# A nanobody on the loops and strands of RimM

The surface this nanobody covers on RimM, a ribosome maturation factor from Mycobacterium leprae, is a patch of loops and short stretches of strand. It mixes small hydrophobic side chains and prolines with exposed backbone and a scattering of charges.

Target sequence: MHAHGALLELTIGRVVKAHGIGGEVVVEIRTDDPASRFCPGNILRAKDFPRGGPERRYTVVYAREHGARLLVRLAGVSDRDAADALRGSLFVIDSLDLPPIDEPDTYYDHQLEGLQVRTMMGRDVGVVAEVLHTAAGELLAVRCDSGEVLVPFVGAIVKLVSLDDGIVEIDPPKGLLDL

Starting nanobody: QWQLVESGGGLVQAGGSLRLSCTASGFTFTKYAMGWYRQTAGNEREWVALIISPSMIYYADSVKGRFTISRDNAKNTVYLQMNSLKPEDTAVYYCTADRKGKPPGYYMYWGQGTPVTVSS

Structure prediction before any mutation:
Amino acid sequence: MHAHGALLELTIGRVVKAHGIGGEVVVEIRTDDPASRFCPGNILRAKDFPRGGPERRYTVVYAREHGARLLVRLAGVSDRDAADALRGSLFVIDSLDLPPIDEPDTYYDHQLEGLQVRTMMGRDVGVVAEVLHTAAGELLAVRCDSGEVLVPFVGAIVKLVSLDDGIVEIDPPKGLLDL
Amino acid sequence: QWQLVESGGGLVQAGGSLRLSCTASGFTFTKYAMGWYRQTAGNEREWVALIISPSMIYYADSVKGRFTISRDNAKNTVYLQMNSLKPEDTAVYYCTADRKGKPPGYYMYWGQGTPVTVSS
């Protein structure tokens, strides 16, 4: 299986300073998709720059806008001293740990037709037979043994499209796959 | 700049009801599927409900029959009516906006969350 793009370490933010007394940090944004990168529950990898040193991991509790920057609360960073210790740290991701983030990317219907559909848990569902364009949005019509399942083409349900591997992975709400 | 602002959370006794609201701005509301997630202490975020259109509404099994998601496109607002609440429903509830028809990894917007506590 091949990943999209080259394996790279991408900088998504830099800690500028502590904010307040409760452990928030001010983060300079180094990504065009900060809300996805700093989503609550995400685990951020932090590296000291320029000094180097061991990589550390922090779970995002929340992130919110602060002018042109973000205020980020990290689990375990609960006071100003802990937040100040992060000053200068870079938050990084591997390109493989992140869904591709791109300009509005449109798949042609024929690119999606024929892809094998499976759940994130590994269940084979079927093959995309058609893309339906409705007033409510796009649906993948997935042909399976028991008939046809309509899968809404939204990020909450469709988690991966890999044209190279010929697959679509979905996280369906229960009942979506019942015919 | 986009915003998702939740309201309506609070403390309620088991068997009670709450109505959560989430008002969106800064994007074309009708181009987004709207949803609710929740997070209890020590656990991963859990999907609760999704509304794409009046005919495409989905619920987690744990809330089906008790919760109702709806949206008012004229007010750029999504609602979660929560009835017959149980202590297990105690969580921070997050509003989400999910761009229709974009590839996976397209940015999903998340609100700041509104806490709900259900006492026994």

All structures and outcomes here come from computation, and none has been measured. Residues are numbered sequentially along each chain, without an antibody numbering scheme. Each step changes the parent sequence, meaning the best design so far.

At the start, the binder's CDR2 loop supplies hydrophobic packing, while CDR3 hydrogen-bonds to the target's backbone through Asp98, Lys100 and Gly101.

## CDR3 and its neighbours

Step 1 combines p.Ala33Val in CDR1 with p.Gly101Lys, p.Pro103Thr and p.Tyr107Asn in CDR3, and predicted binding is reduced. In the parent, Gly101 makes a backbone hydrogen bond with target Phe153, and Pro103 rests against target Asp105 and Tyr107. Replacing glycine and proline may alter the loop's shape, but the variant has no reliable pose and no single change can be blamed.

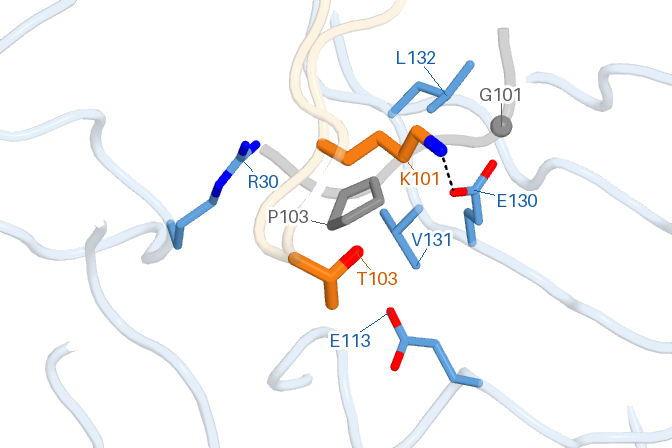
The changes p.Gly101Lys and p.Pro103Thr, with old side chains in gray, new ones in orange, and target residues including Arg30, Glu113 and Glu130 in blue. Dashes in these pictures mark polar contacts in a single prediction; some don't hold up in repeat predictions, and the text doesn't count them.

With p.Leu50Val, p.Asp98Leu, p.Pro103Trp and p.Tyr107Glu, step 2 comes out behind in the prediction. The parent's Leu50 touches target Ala156 and Ile157, and its Asp98 hydrogen-bonds to the backbone of target Gly155 and Ala156. A leucine side chain cannot make those bonds, which is one plausible cost, although the new arrangement is uncertain.

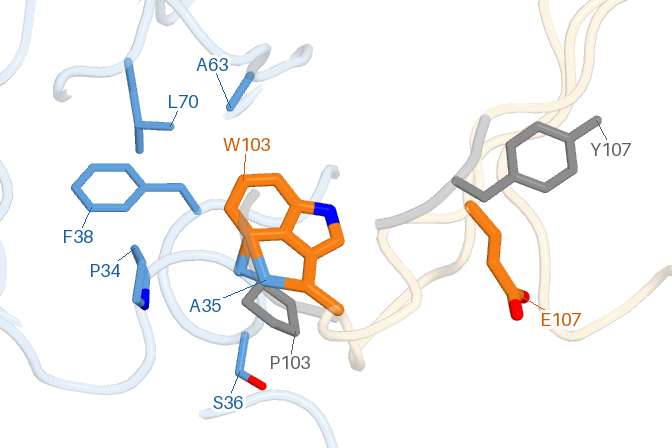
The changes p.Pro103Trp and p.Tyr107Glu, with target residues including Pro34, Ser36 and Phe38.

Step 3 makes p.Gly105Asp alone and leaves predicted binding essentially unchanged. Neither residue holds a steady contact with the target. The pose shifts so that binder Pro103 gains contact with target Phe153, Gly155 and Val158, while binder Pro104 leaves target Val158 and Lys159, perhaps an even trade. The change is not kept.

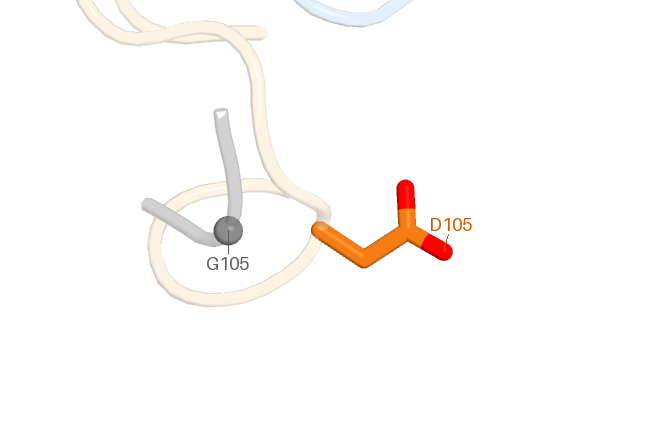
The change p.Gly105Asp, with no target residue near enough to draw.

## CDR2 packing and the middle of CDR3

In step 4, p.Tyr58Met comes out about level in the prediction and is set aside. This CDR2 tyrosine lies against target Pro152, Pro173 and Leu176. Flexible methionine might cover the same hydrophobic patch, though its placement is too uncertain to tell.

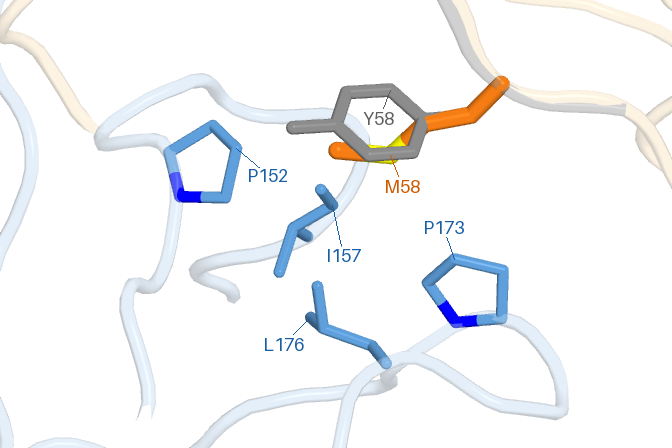
The change p.Tyr58Met, with target Pro152, Ile157, Pro173 and Leu176.

Step 5 brings together p.Tyr58Leu, p.Lys102Arg, p.Gly105Pro and p.Met108Gln, and is expected to give a weaker binder. It removes the ring at 58 and puts a polar amide where Met108 meets target Ala156, while proline may constrain CDR3. Without a dependable structure, these remain possibilities.

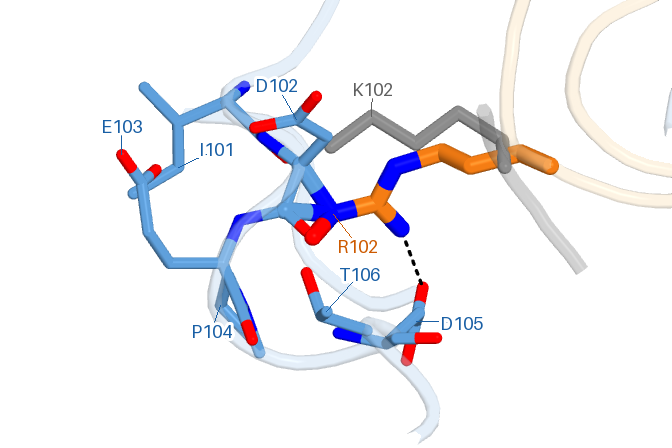
The change p.Lys102Arg, with the target stretch from Ile101 to Thr106.

After p.Lys102Trp in step 6, predicted binding is reduced. The parent's lysine only grazes target Pro104, Thr106 and Phe153, so lost contacts explain little. The bulky indole may be hard to accommodate, but the variant cannot be placed with confidence.

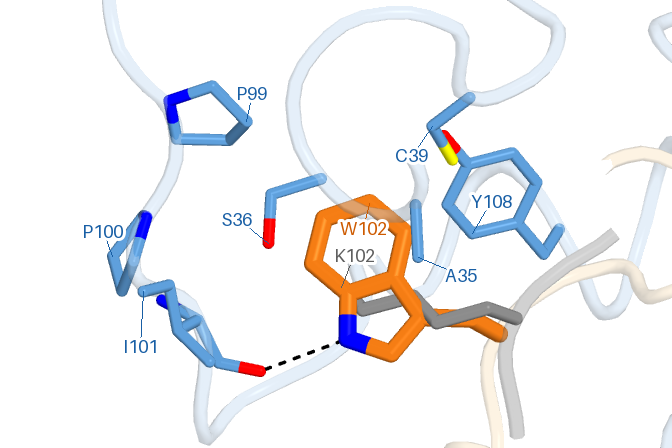
The change p.Lys102Trp, with target residues including Ser36, Pro100 and Tyr108.

Step 7, p.Pro104Gln, makes no clear difference to predicted binding and is not carried forward. Proline's packing against target Val158 and Lys159 gives way to a glancing contact with target Thr106. As the pose shifts, binder Lys100 loses target Ala136, while the binder's first two residues pick up target Ser36, Cys39 and Ile101, which may compensate.

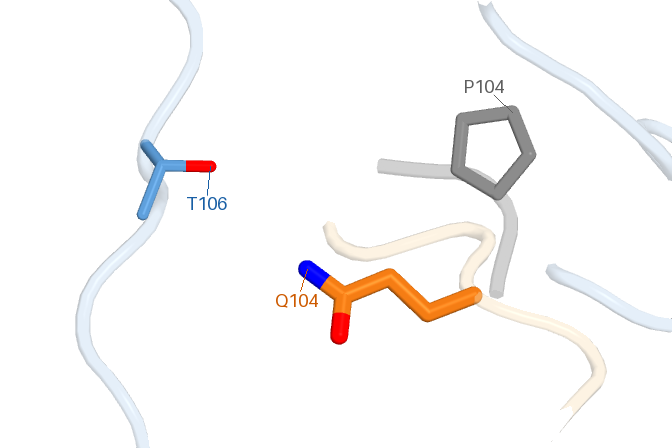
The change p.Pro104Gln, with target Thr106.

The changes p.Lys100Tyr, p.Pro104Ile, p.Tyr107Asn and p.Met108Tyr put step 8 behind in the prediction. All four replace contacting residues, including Lys100, which hydrogen-bonds to the backbone of target Ala136 and lies along target Val154. Aromatic rings may fit poorly at 100 and 108, but no trustworthy pose emerges to check this.

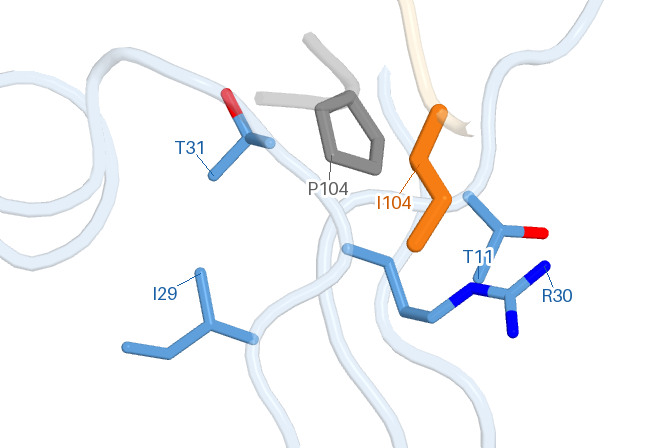
The change p.Pro104Ile, with target Thr11, Ile29, Arg30 and Thr31.

Step 9 tries p.Lys102Met, and predicted binding is about the same, so the parent sequence stays. The pose is uncertain, but methionine resembles lysine in its slender shape. With the light contacts this position makes in this parent, shape may matter more than charge, which would also fit the tryptophan result.

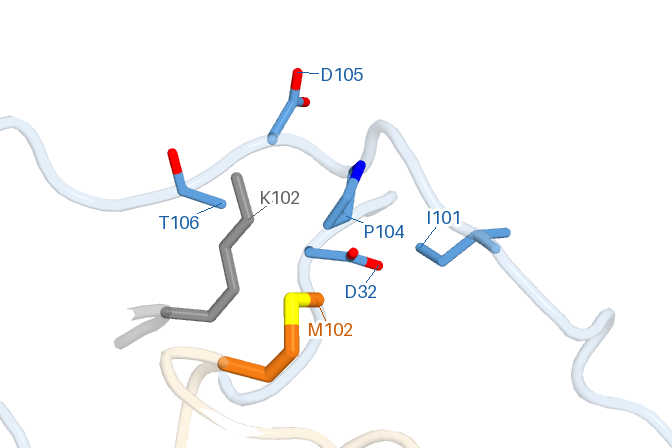
The change p.Lys102Met, with target residues including Pro104, Asp105 and Thr106.

## Across CDR2 and CDR3

Step 10 carries p.Met56Leu, p.Lys100Arg, p.Gly105Pro and p.Met108Gln, and the variant is expected to be a weaker binder. The parent's Met56 touches target Leu139, and its Lys100 and Met108 touch target Ala136 and Ala156 respectively; the new contacts are unresolved. Pro105 and Gln108 also appear in step 5, making them suspects, though neither is tested alone.

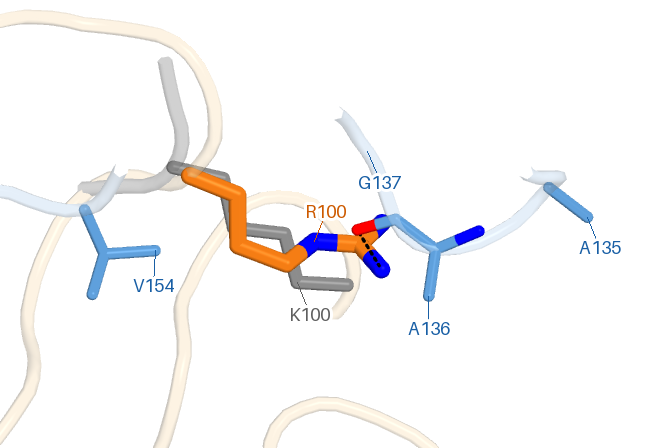
The change p.Lys100Arg, with target Ala135, Ala136, Gly137 and Val154.

In step 11, p.Tyr58Ile reduces predicted binding. No reliable pose shows what replaces the ring's contacts with target Pro152, Pro173 and Leu176. Since methionine is tolerated, the patch may need more reach than short, branched isoleucine offers.

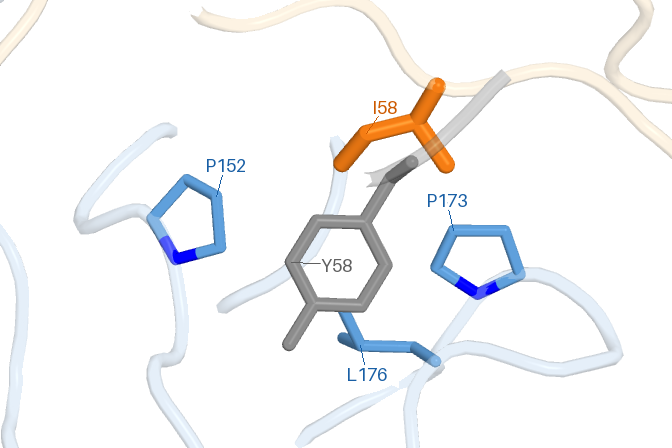
The change p.Tyr58Ile, with target Pro152, Pro173 and Leu176.

Step 12 combines p.Pro54Asp, p.Met56Leu, p.Pro104Gly and p.Gly105Asp, and predicted binding is greatly improved. This becomes the parent sequence. Where proline rested against target Val158 and Lys159, Gly104 now hydrogen-bonds to their backbone, and binder Asp105 forms a salt bridge with target Lys159. Glycine offers flexibility and a backbone NH that proline lacks, which plausibly lets the chains pair.

In the shifted pose, binder Lys102 gains contacts with target Pro104 and Asp105, and binder Ile52 reaches target Ala136. Position 54 still has no steady contact, and Leu56 only brushes target Ala136 and Leu139. The credit belongs to the group: aspartate at 105 alone is neutral in step 3, so its salt bridge seems to depend on the accompanying changes.

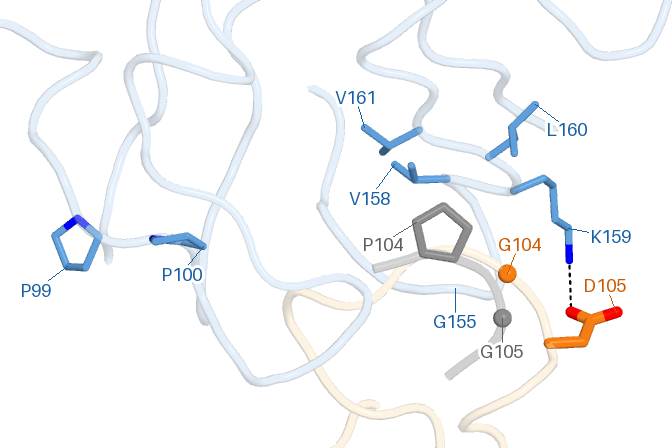
The changes p.Pro104Gly and p.Gly105Asp, with target residues including Val158, Lys159 and Leu160.

## CDR3 from position 102 onward

Step 13 applies p.Leu50Val, p.Lys102Met, p.Gly104Phe and p.Tyr107Ile, and comes out far behind in the prediction. In this parent, Lys102 forms a salt bridge with target Glu103 and hydrogen bonds with target Pro104, Thr106 and Gly155, while binder Tyr107 hydrogen-bonds to target Asp105. Nonpolar replacements cannot keep the side-chain bonds, and phenylalanine may obstruct the backbone pairing at 104. These are inferences, as the variant finds no convincing pose.

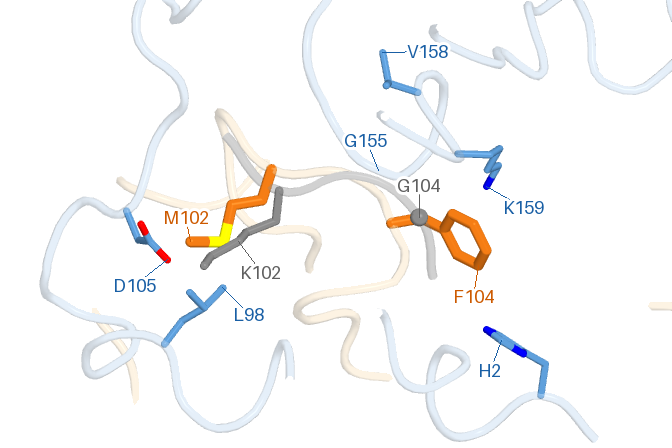
The changes p.Lys102Met and p.Gly104Phe, with target residues including Asp105, Gly155, Val158 and Lys159.

With p.Lys102Arg alone, step 14 is expected to give a much weaker binder. Arginine touches target Glu103 and Asp105 and bonds to the former's backbone, but lysine's salt bridge and hydrogen bonds are gone. The pose moves, and binder Pro103 loses target Asp105 and Tyr107. Positive charge is apparently not enough; the broad guanidinium group may not fit where lysine's compact tip does.

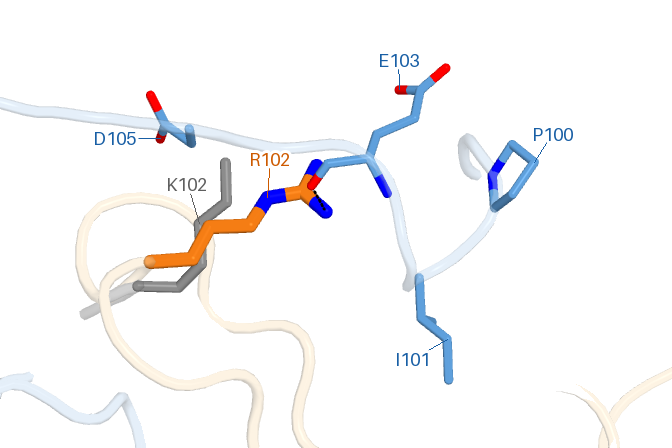
The change p.Lys102Arg, with target Pro100, Ile101, Glu103 and Asp105.

Step 15, p.Met108Ile, comes out slightly ahead in the prediction and is kept. The side chain's contact moves from target Ala156 to neighbouring Gly155. A stiffer hydrophobic residue may sit more neatly against this small-residue stretch of loop.

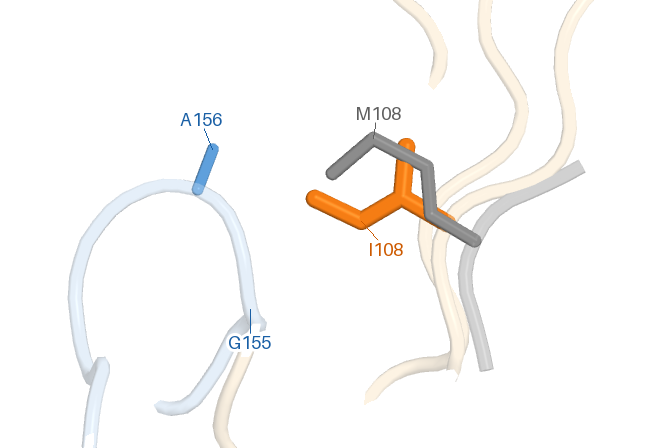
The change p.Met108Ile, with target Gly155 and Ala156.

In step 16, p.Tyr106Asp slightly improves predicted binding and joins the parent sequence. Neither side chain touches the target consistently, so the contacts do not explain the gain.

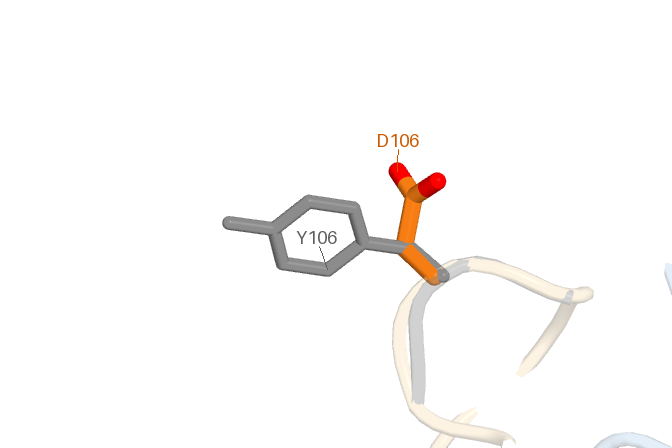
The change p.Tyr106Asp, with no target residue near enough to draw.

## The whole interface

The best design overall is that of step 16, carrying p.Pro54Asp, p.Met56Leu, p.Pro104Gly, p.Gly105Asp, p.Tyr106Asp and p.Met108Ile. It comes out far ahead of the start in the prediction, with moderate confidence in the modelled interface.

Final sequence: QWQLVESGGGLVQAGGSLRLSCTASGFTFTKYAMGWYRQTAGNEREWVALIISDSLIYYADSVKGRFTISRDNAKNTVYLQMNSLKPEDTAVYYCTADRKGKPGDDYIYWGQGTPVTVSS

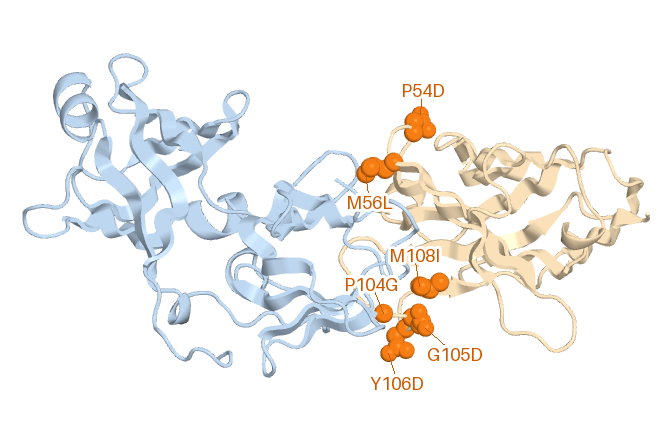
The final complex, with the target in pale blue, the binder in pale orange and side chains that differ from the start as orange spheres.

The predictions favor a binder whose CDR3 bonds to RimM's exposed backbone, through Asp98, Lys100, Gly101 and Gly104, with Pro103 supplying packing in between. In that arrangement they favor lysine specifically at 102, facing target Glu103, along with an aspartate at 105 facing target Lys159 and a hydrogen-bonding tyrosine at 107 facing target Asp105.

Around this loop, they favor hydrophobic cover from binder Leu50, Ile52 and Ile108, and an aromatic or long, flexible side chain at 58. In the framework, Trp47 rests on target Pro173 and Asp61 pairs with target Lys174, though neither is varied.

The single changes that the predictions disfavor are isoleucine at 58 and arginine or tryptophan at 102. More tentatively, because the evidence comes from combined changes, they also argue against replacing Asp98, Lys100, Gly101 or Pro103, putting a bulky hydrophobic residue at 104, or pairing proline at 105 with glutamine at 108.